Q: The target is the regulatory protein AsnC from Actinomycetes, with this sequence: MTIDALDGRLLELFTAEPRIGVLEASRRLGVARGTVQARLDRLTRQGVIRGFGPEIDPAALGYGVTAFVTLQLRQAGGHDPVADRLAAVPEVIEAHTITGGGDMLCRVVARSNQDLQRVIDEIVDVGGVERASSVISLANQIPARTLPLVKAASNQP

The starting minibinder is: GLGFVVEPIEAPLLQIVVFPPRRVMAAITADGKLIIAAKDKDGKQRTQTYPTDRSEVPDDEALRLADELLAQ

Co-folded model of the target and the binder:
Amino acid sequence: MTIDALDGRLLELFTAEPRIGVLEASRRLGVARGTVQARLDRLTRQGVIRGFGPEIDPAALGYGVTAFVTLQLRQAGGHDPVADRLAAVPEVIEAHTITGGGDMLCRVVARSNQDLQRVIDEIVDVGGVERASSVISLANQIPARTLPLVKAASNQP
Amino acid sequence: GLGFVVEPIEAPLLQIVVFPPRRVMAAITADGKLIIAAKDKDGKQRTQTYPTDRSEVPDDEALRLADELLAQ
């Protein structure tokens, strides 16, 4: 699956101005409105665009602590049931099955160091956890982003 | 869950590791403390603090210190 230069410019524009209308976008991009709409529809159908939702900052909601929690589980089988139970913990905002020395890696948020301890207790309460190791994020040096990939994938200056 | 109670920690945390089957917790603070907490067979918590210059504690060291703490 590849994107062309126009796709790239479109993705950049809608990332910077998510509420821009198709008409104004067509003026900015120098193409017909129908072309903008067709490109948006195709990029969405192909799964390049996953959605148009607000980006929410956990720190603005009072979750000022971020920790990365690695879980070692009693058995390698059954990671899906653990993931389902972890999904019930609101402070677990991302979870991955991983390779290496652990079984799962979770991104976790908390309101304070003391609150993090409570959250870890909830995480281990899901059952089957042999070890949970948490390290605290001291600084978010590169916020999650995907836009630089768009330029690379479109092969455009 | 495990319900470890640690006195208020004034310094930021660098690491927390828990071992639920062993009922052990280890934490490292930015002001150079290693906190080991373990629960005995009756469910009572024992806690000991050690000076440290590390940002992480090896599992074997944490578990050994917990065993020593419970043997007292």

A: Every structure here is computed, and every verdict on binding comes from a prediction of the interface rather than a measurement.

Q: What does G3→Y + V17→E do to the binder?

A: This mutant is predicted to bind worse than the start, which remains the working design. In the binder's opening loop, Y3 keeps a backbone hydrogen bond to target D121 and lies against that residue and Q117. On the first strand, E17 turns valine's nonpolar contact with target R131 into a salt bridge and hydrogen-bonds to S133, while binder V18 loses its side-chain contact with A132. Exposed polar pairs may not repay the cost of shedding water, but either change could be responsible.

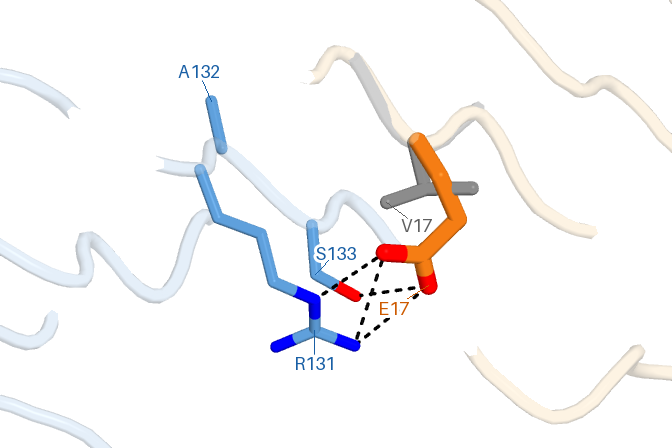
V17→E beside target R131, A132 and S133, with the old side chain gray, the new one orange and target residues blue. Only one of the repeated predictions is pictured each time, with dashes for its possible hydrogen bonds; the text counts only contacts that most of the models share.

Q: How about G1→I + V18→W?

A: Predicted binding is worse. I1 keeps the backbone bond to target D125 and adds side-chain contact there. W18 still pairs through its backbone with target A132, but its ring rests on Q117 and I120, where valine meets I120 and A132. Binder I16 loses I120, so the large ring may be displacing a useful neighbor.

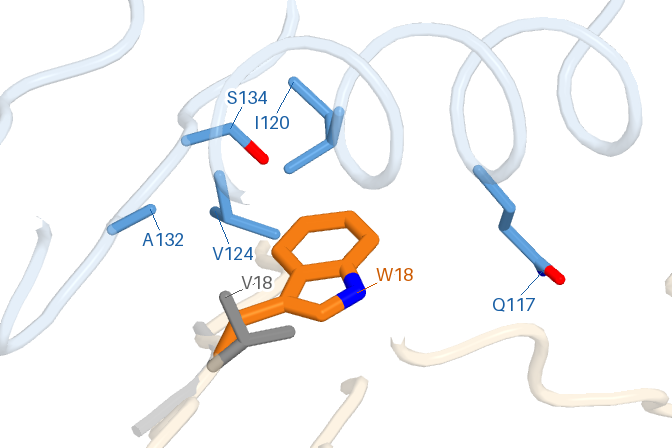
V18→W with target Q117, I120, V124, A132 and S134.

Q: And V18→I + P20→K?

A: The pair is predicted to bind worse. I18 reaches along the target helix to I120, D121 and V124, and binder I16 shifts from I120 to Q117. In the loop after the strand, K20 hydrogen-bonds to the backbones of target V124 and E130 but gives up proline's contact with V129. A charged side chain may be a poor cover for those valines.

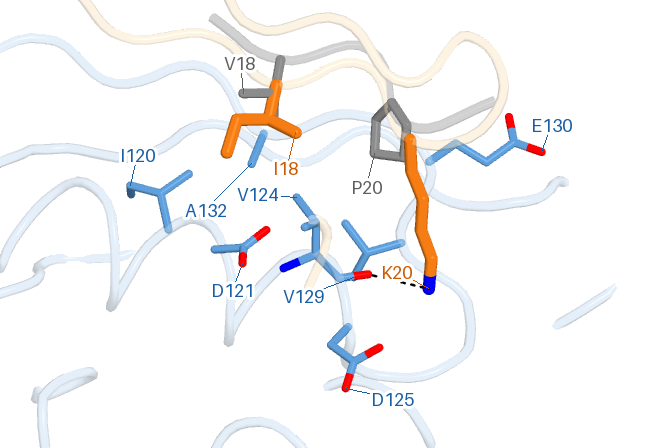
V18→I and P20→K with target I120, D121, V124, D125, V129, E130 and A132.

Q: What happens with P20→D + E56→Q?

A: The prediction is again for worse binding. D20 forms a salt bridge with target R74 and a backbone bond with E130, yet loses V129. Binder P21 lets go of E130, I16 loses I120, and Q56 only grazes target V135. The new charge pair may not make up for the lost nonpolar contact.

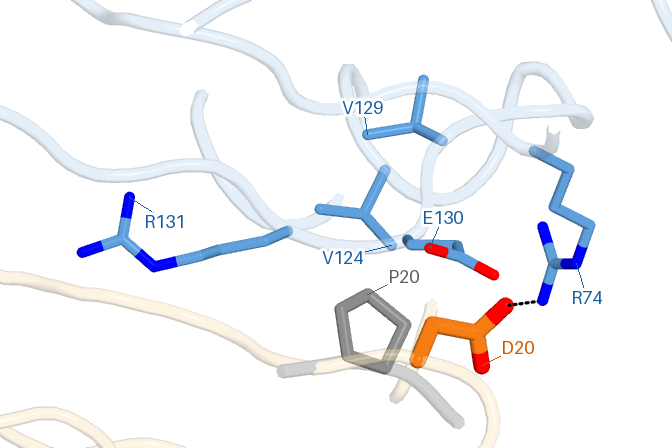
P20→D with target R74, V124, V129, E130 and R131.

Q: What about P20→V + A27→M?

A: This one is predicted to bind better and becomes the working design. V20 keeps proline's contacts with target V124, V129 and E130. Unlike proline it has a backbone NH, and it gains a backbone bond to E130. On the binder's second strand, M27 brushes target Q117, which M25 now contacts, although V18 loses its side-chain contacts with I120 and A132. Adding the bond while keeping the nonpolar cover plausibly helps, but M27 may contribute too.

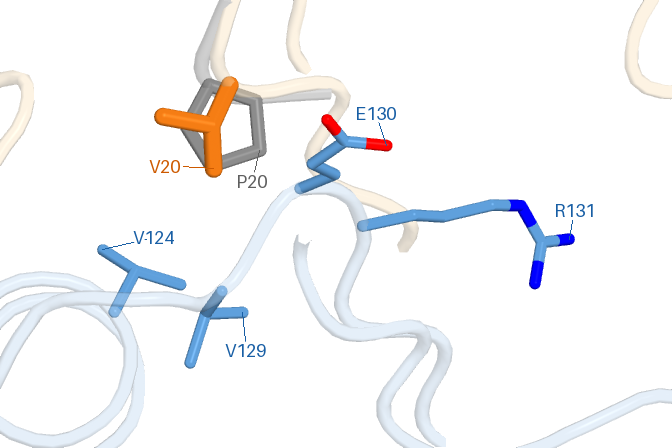
P20→V with target V124, V129, E130 and R131.

Q: What does Q15→H do by itself?

A: It is predicted to bind better, so H15 joins the working design. At this first-strand position, glutamine only skims target S133, S134 and I136, whereas histidine hydrogen-bonds to S133. Its compact, less flexible side chain probably presents a polar atom to the serine more reliably.

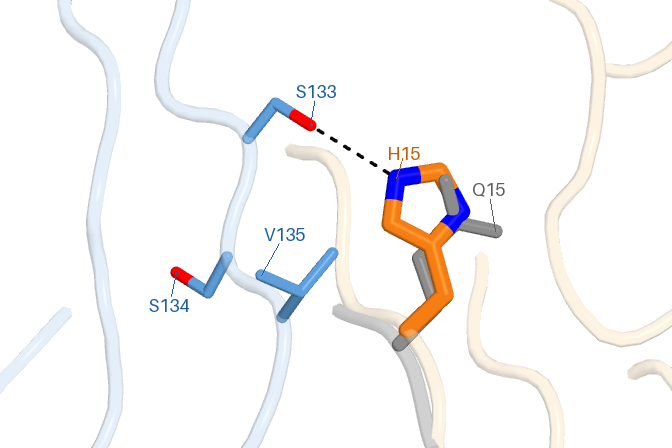
Q15→H with target S133, S134 and V135.

Q: And V18→Y?

A: Predicted binding is about the same, and V18 stays. Tyrosine preserves the backbone pairing with target A132, hydrogen-bonds to Q117 and D121, and lies against I120, D121 and V124. Binder I16 loses target L116, though L13 picks it up. The contacts don't explain why so much added interaction brings no gain.

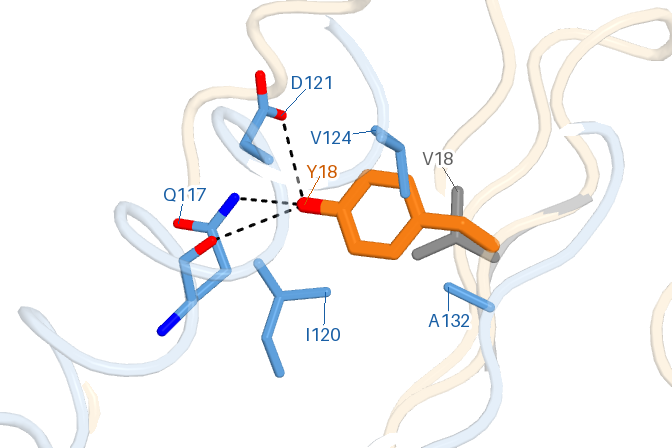
V18→Y with target Q117, I120, D121, V124 and A132.

Q: How does H15→Y + V20→Q fare?

A: It is predicted to bind far worse. Y15 loses the bond to target S133 and only grazes the target strand. Q20 keeps the backbone bond to E130 but loses V129, while binder P21 loses E130 and I16 loses L116. Both ends of the binder strand seem to loosen, and the effect can't be divided between them.

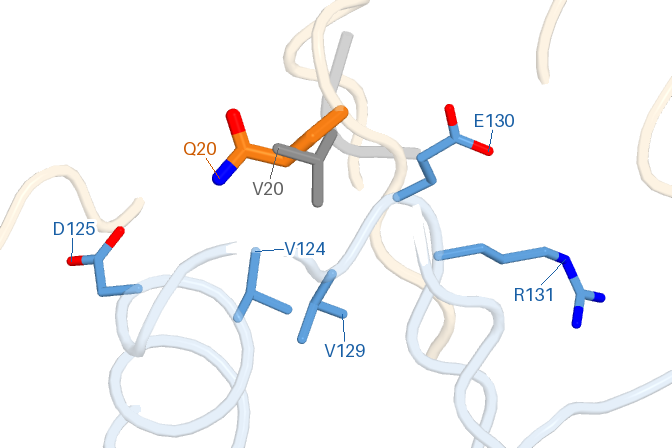
V20→Q with target V124, D125, V129, E130 and R131.

Q: What comes of L2→K + I16→Y?

A: Worse binding is predicted. L2 only brushes target D121, and K2 finds no lasting partner. On the first strand, Y16 keeps the backbone pairing with target S134 and the contact with I120, but trades L116 for Q117. Isoleucine probably fits the nonpolar patch of L116 and I120 better than a long ring with a polar tip.

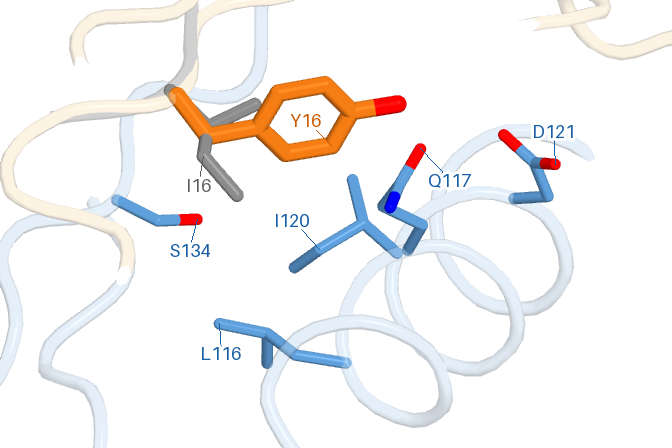
I16→Y with target L116, Q117, I120, D121 and S134.

Q: And I16→P + F19→H?

A: This mutant is predicted to bind far worse. P16 retains a backbone bond to target S134 but leaves L116 and I120 for S134 and I136, and binder L13 loses I136. F19 lies against target R131, whereas H19 hardly reaches it or E130. Both nonpolar contacts are gone, and proline, which lacks a backbone NH, may also disturb the strand.

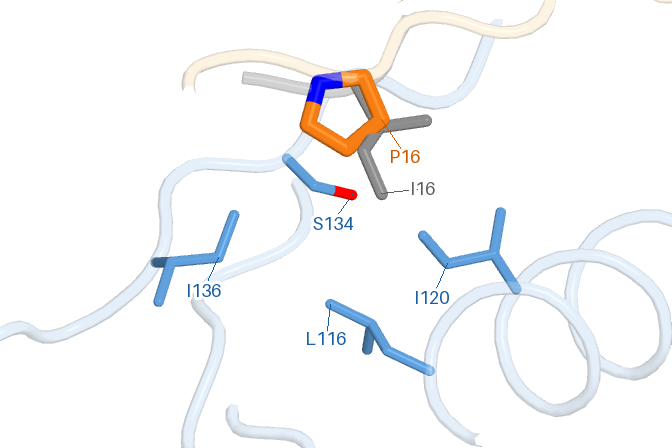
I16→P with target L116, I120, S134 and I136.

Q: What is the result of P8→D + V17→L?

A: The pair is predicted to bind better, and both changes enter the working design. In the opening loop, P8 just brushes target Q114, while D8 makes no lasting contact. L17 meets target R131 and S133, as valine does. Target Q117 swaps binder partners, from F4 and M25 to V6 and M27. Leucine may cover the arginine's nonpolar stem more fully, or the loop may settle differently, but the contacts leave the cause open.

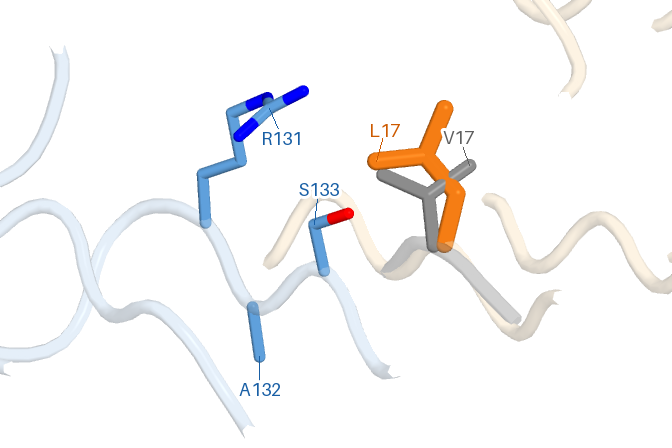
V17→L with target R131, A132 and S133.

Q: What about G1→K + H15→N?

A: The prediction comes out worse. K1 forms a salt bridge with target D125 in place of glycine's backbone bond. N15 hydrogen-bonds to the backbone of target S134 instead of to S133. Losing histidine's bond is a plausible cost, and a salt bridge at the exposed chain end may offer little in return.

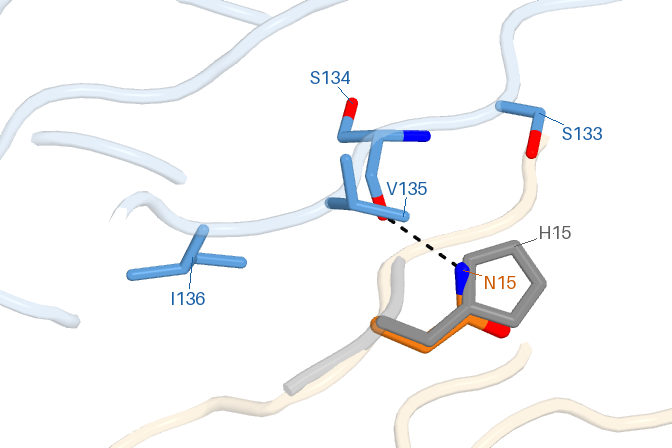
H15→N with target S133, S134, V135 and I136.

Q: And G3→K alone?

A: Predicted binding is essentially unchanged, so G3 stays. Lysine keeps the backbone bond to target D121 and forms no salt bridge, despite the opposite charges. This position appears to work through its backbone.

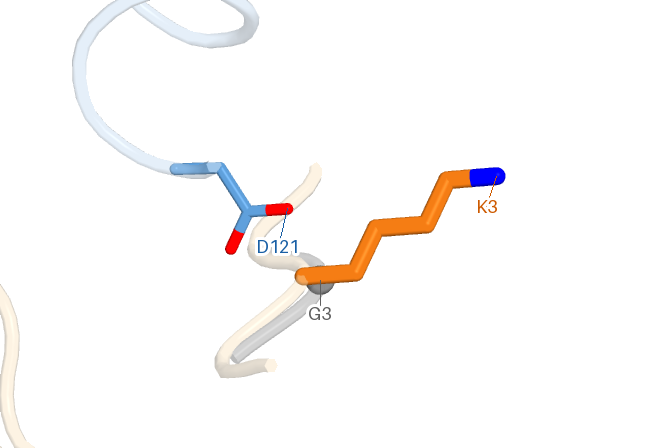
G3→K beside target D121.

Q: How does G1→E + H15→R turn out?

A: It is predicted to bind worse. E1 loses the backbone bond to target D125 and puts negative charge near both D121 and D125. R15 keeps a hydrogen bond to target S133 but brings positive charge close to R131. Repulsion at either site could contribute.

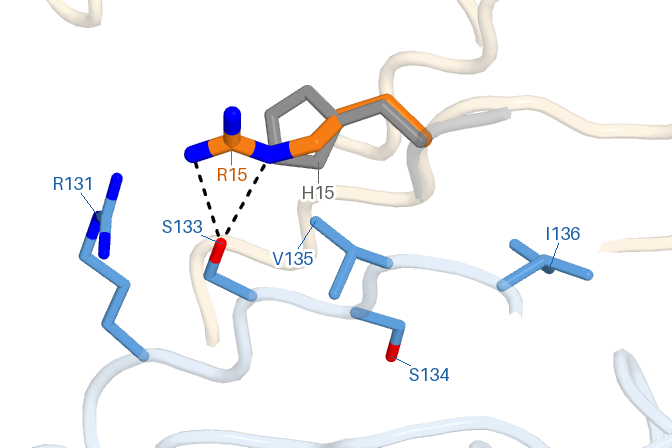
H15→R with target R131, S133, S134, V135 and I136.

Q: What does L13→Y + E56→I do?

A: It makes little predicted difference and is not kept. In the loop before the first strand, Y13 retains leucine's contacts with target N113 and I136 and adds a hydrogen bond to Q117, while binder M27 loses Q117. One contact may simply replace another. I56, like the glutamate, only skims target V135.

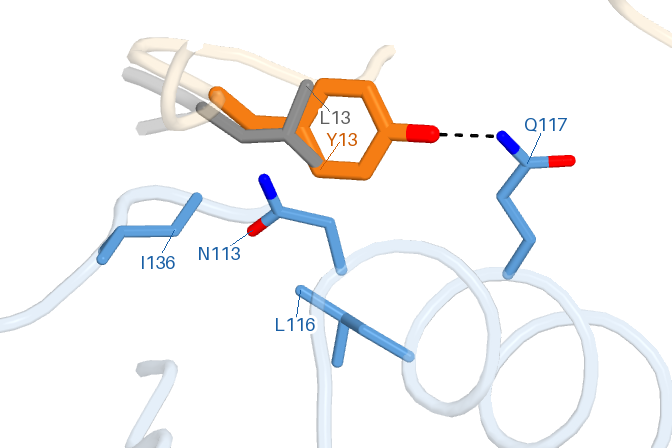
L13→Y with target N113, L116, Q117 and I136.

Q: And H15→R on its own?

A: Binding is predicted to be worse. Arginine still hydrogen-bonds to target S133 and adds contact with V135, with no close approach to R131 evident this time. The contacts don't account for the drop, but it suggests that histidine's shape or lack of a full charge matters beyond the bond itself.

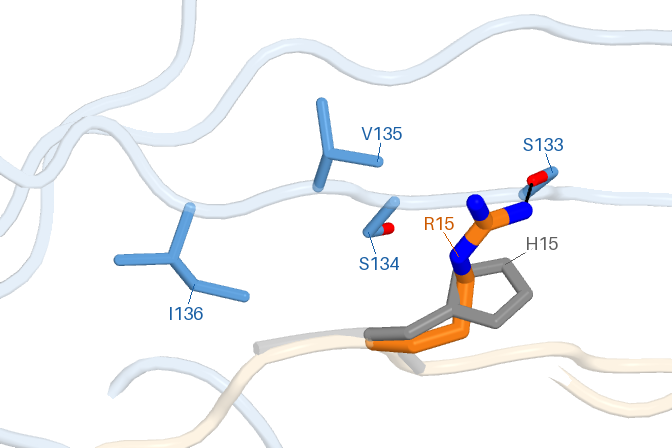
H15→R with target S133, S134, V135 and I136.

Q: What about L2→N + V18→L?

A: These are predicted to bind worse together. N2 keeps the backbone bond that L2 now makes to target D121, touches V124 and hydrogen-bonds to D125. L18 keeps the pairing with A132 and also reaches V124. Binder V6 loses its backbone bond to target Q117, so the opening loop may be shifted, though neither change is clearly the cause.

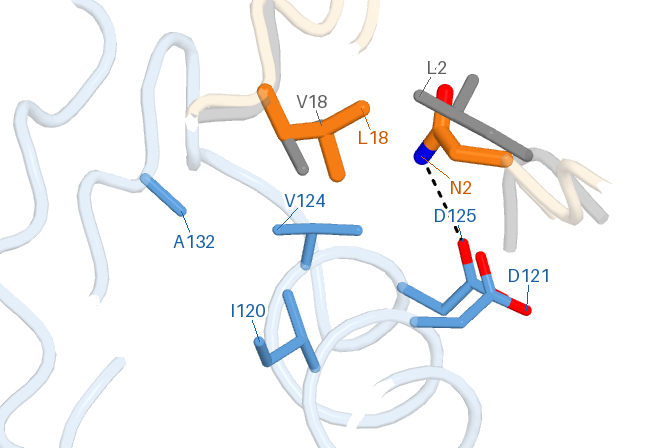
V18→L and L2→N with target I120, D121, V124, D125 and A132.

Q: And V6→H + L13→Y?

A: Predicted binding stays about level, and the working design stands. H6 loses valine's backbone bond to target Q117, while Y13 hydrogen-bonds to that residue and still meets N113 and I136. Binder F4 and M25 regain Q117 as M27 leaves it, and L2 loses target D121. Q117 seems to accept several partners about equally.

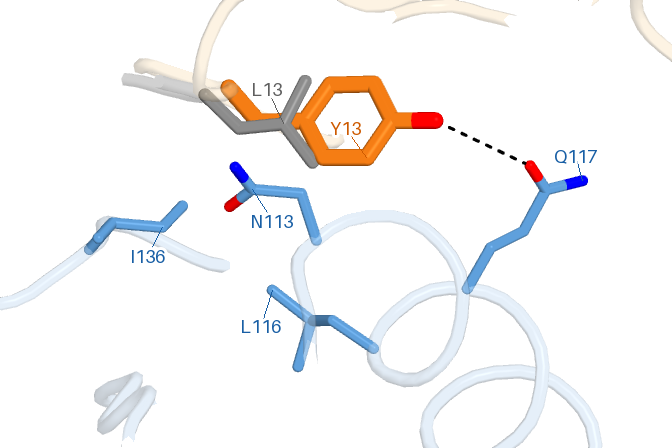
L13→Y with target N113, L116, Q117 and I136.

Q: What happens with A11→S + E56→Q?

A: There is no clear change in predicted binding, so neither is kept. In the binder's opening loop, S11 loses alanine's backbone bond to target N113 and only brushes it. Q56 stays at the fringe of target V135. Neither contact appears decisive.

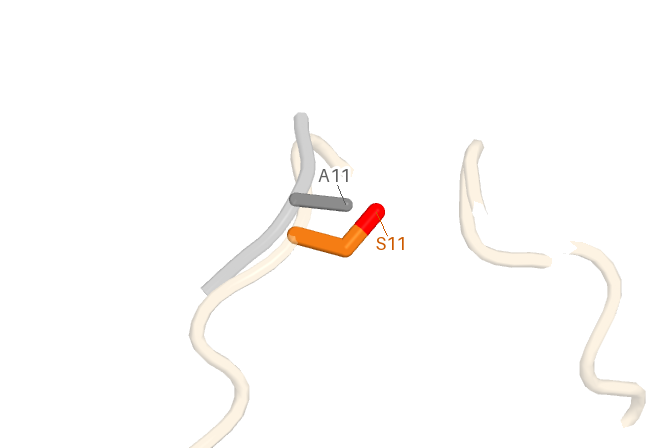
A11→S, with no target residue near enough to be drawn.

Q: Which design is best overall?

A: It is the working design carrying P8→D + Q15→H + V17→L + P20→V + A27→M, which is predicted to bind far better than the start, with a confidently modelled interface.

Its sequence is: GLGFVVEDIEAPLLHILVFVPRRVMAMITADGKLIIAAKDKDGKQRTQTYPTDRSEVPDDEALRLADELLAQ

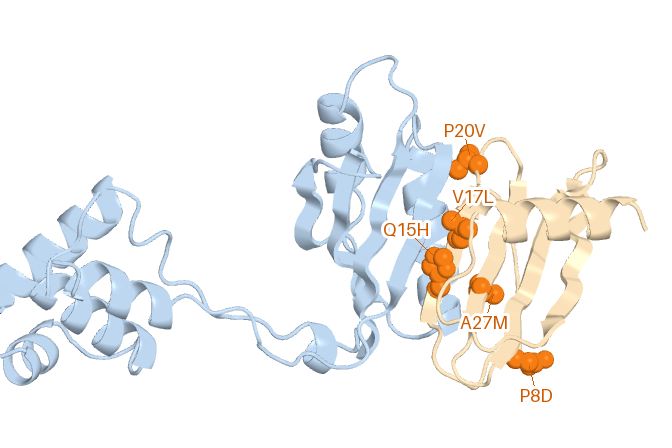
The whole final complex, with the target pale blue, the binder pale orange and side chains that differ from the start as orange spheres.

Q: What does this target want from a binder?

A: The predictions favor a strand that pairs with the target's own, with the backbones of binder I16, V18 and V20 bonded to target S134, A132 and E130. They favor branched nonpolar side chains at 16, against target L116 and I120, and at 20, against V124 and V129. Valine suffices at 18, where tyrosine is tolerated but adds nothing. Histidine at 15, bonded to target S133, is the one gain isolated by a single change. Around target R131, the favored design has nonpolar L17 and F19, with a salt bridge from D59 on the binder's helix.

The opening loop holds target D121, D125, Q117 and N113 largely through its backbone, and appears tolerant at positions 3, 6, 11 and 13. The predictions argue against arginine at 15 and, less firmly because these come paired with other changes, against charged or polar residues at 20, proline or tyrosine at 16, glutamate at 17, histidine at 19 and negative charge near target D121 and D125. Extra salt bridges and hydrogen bonds do not reliably improve predicted binding, especially when nonpolar contact is lost along with them.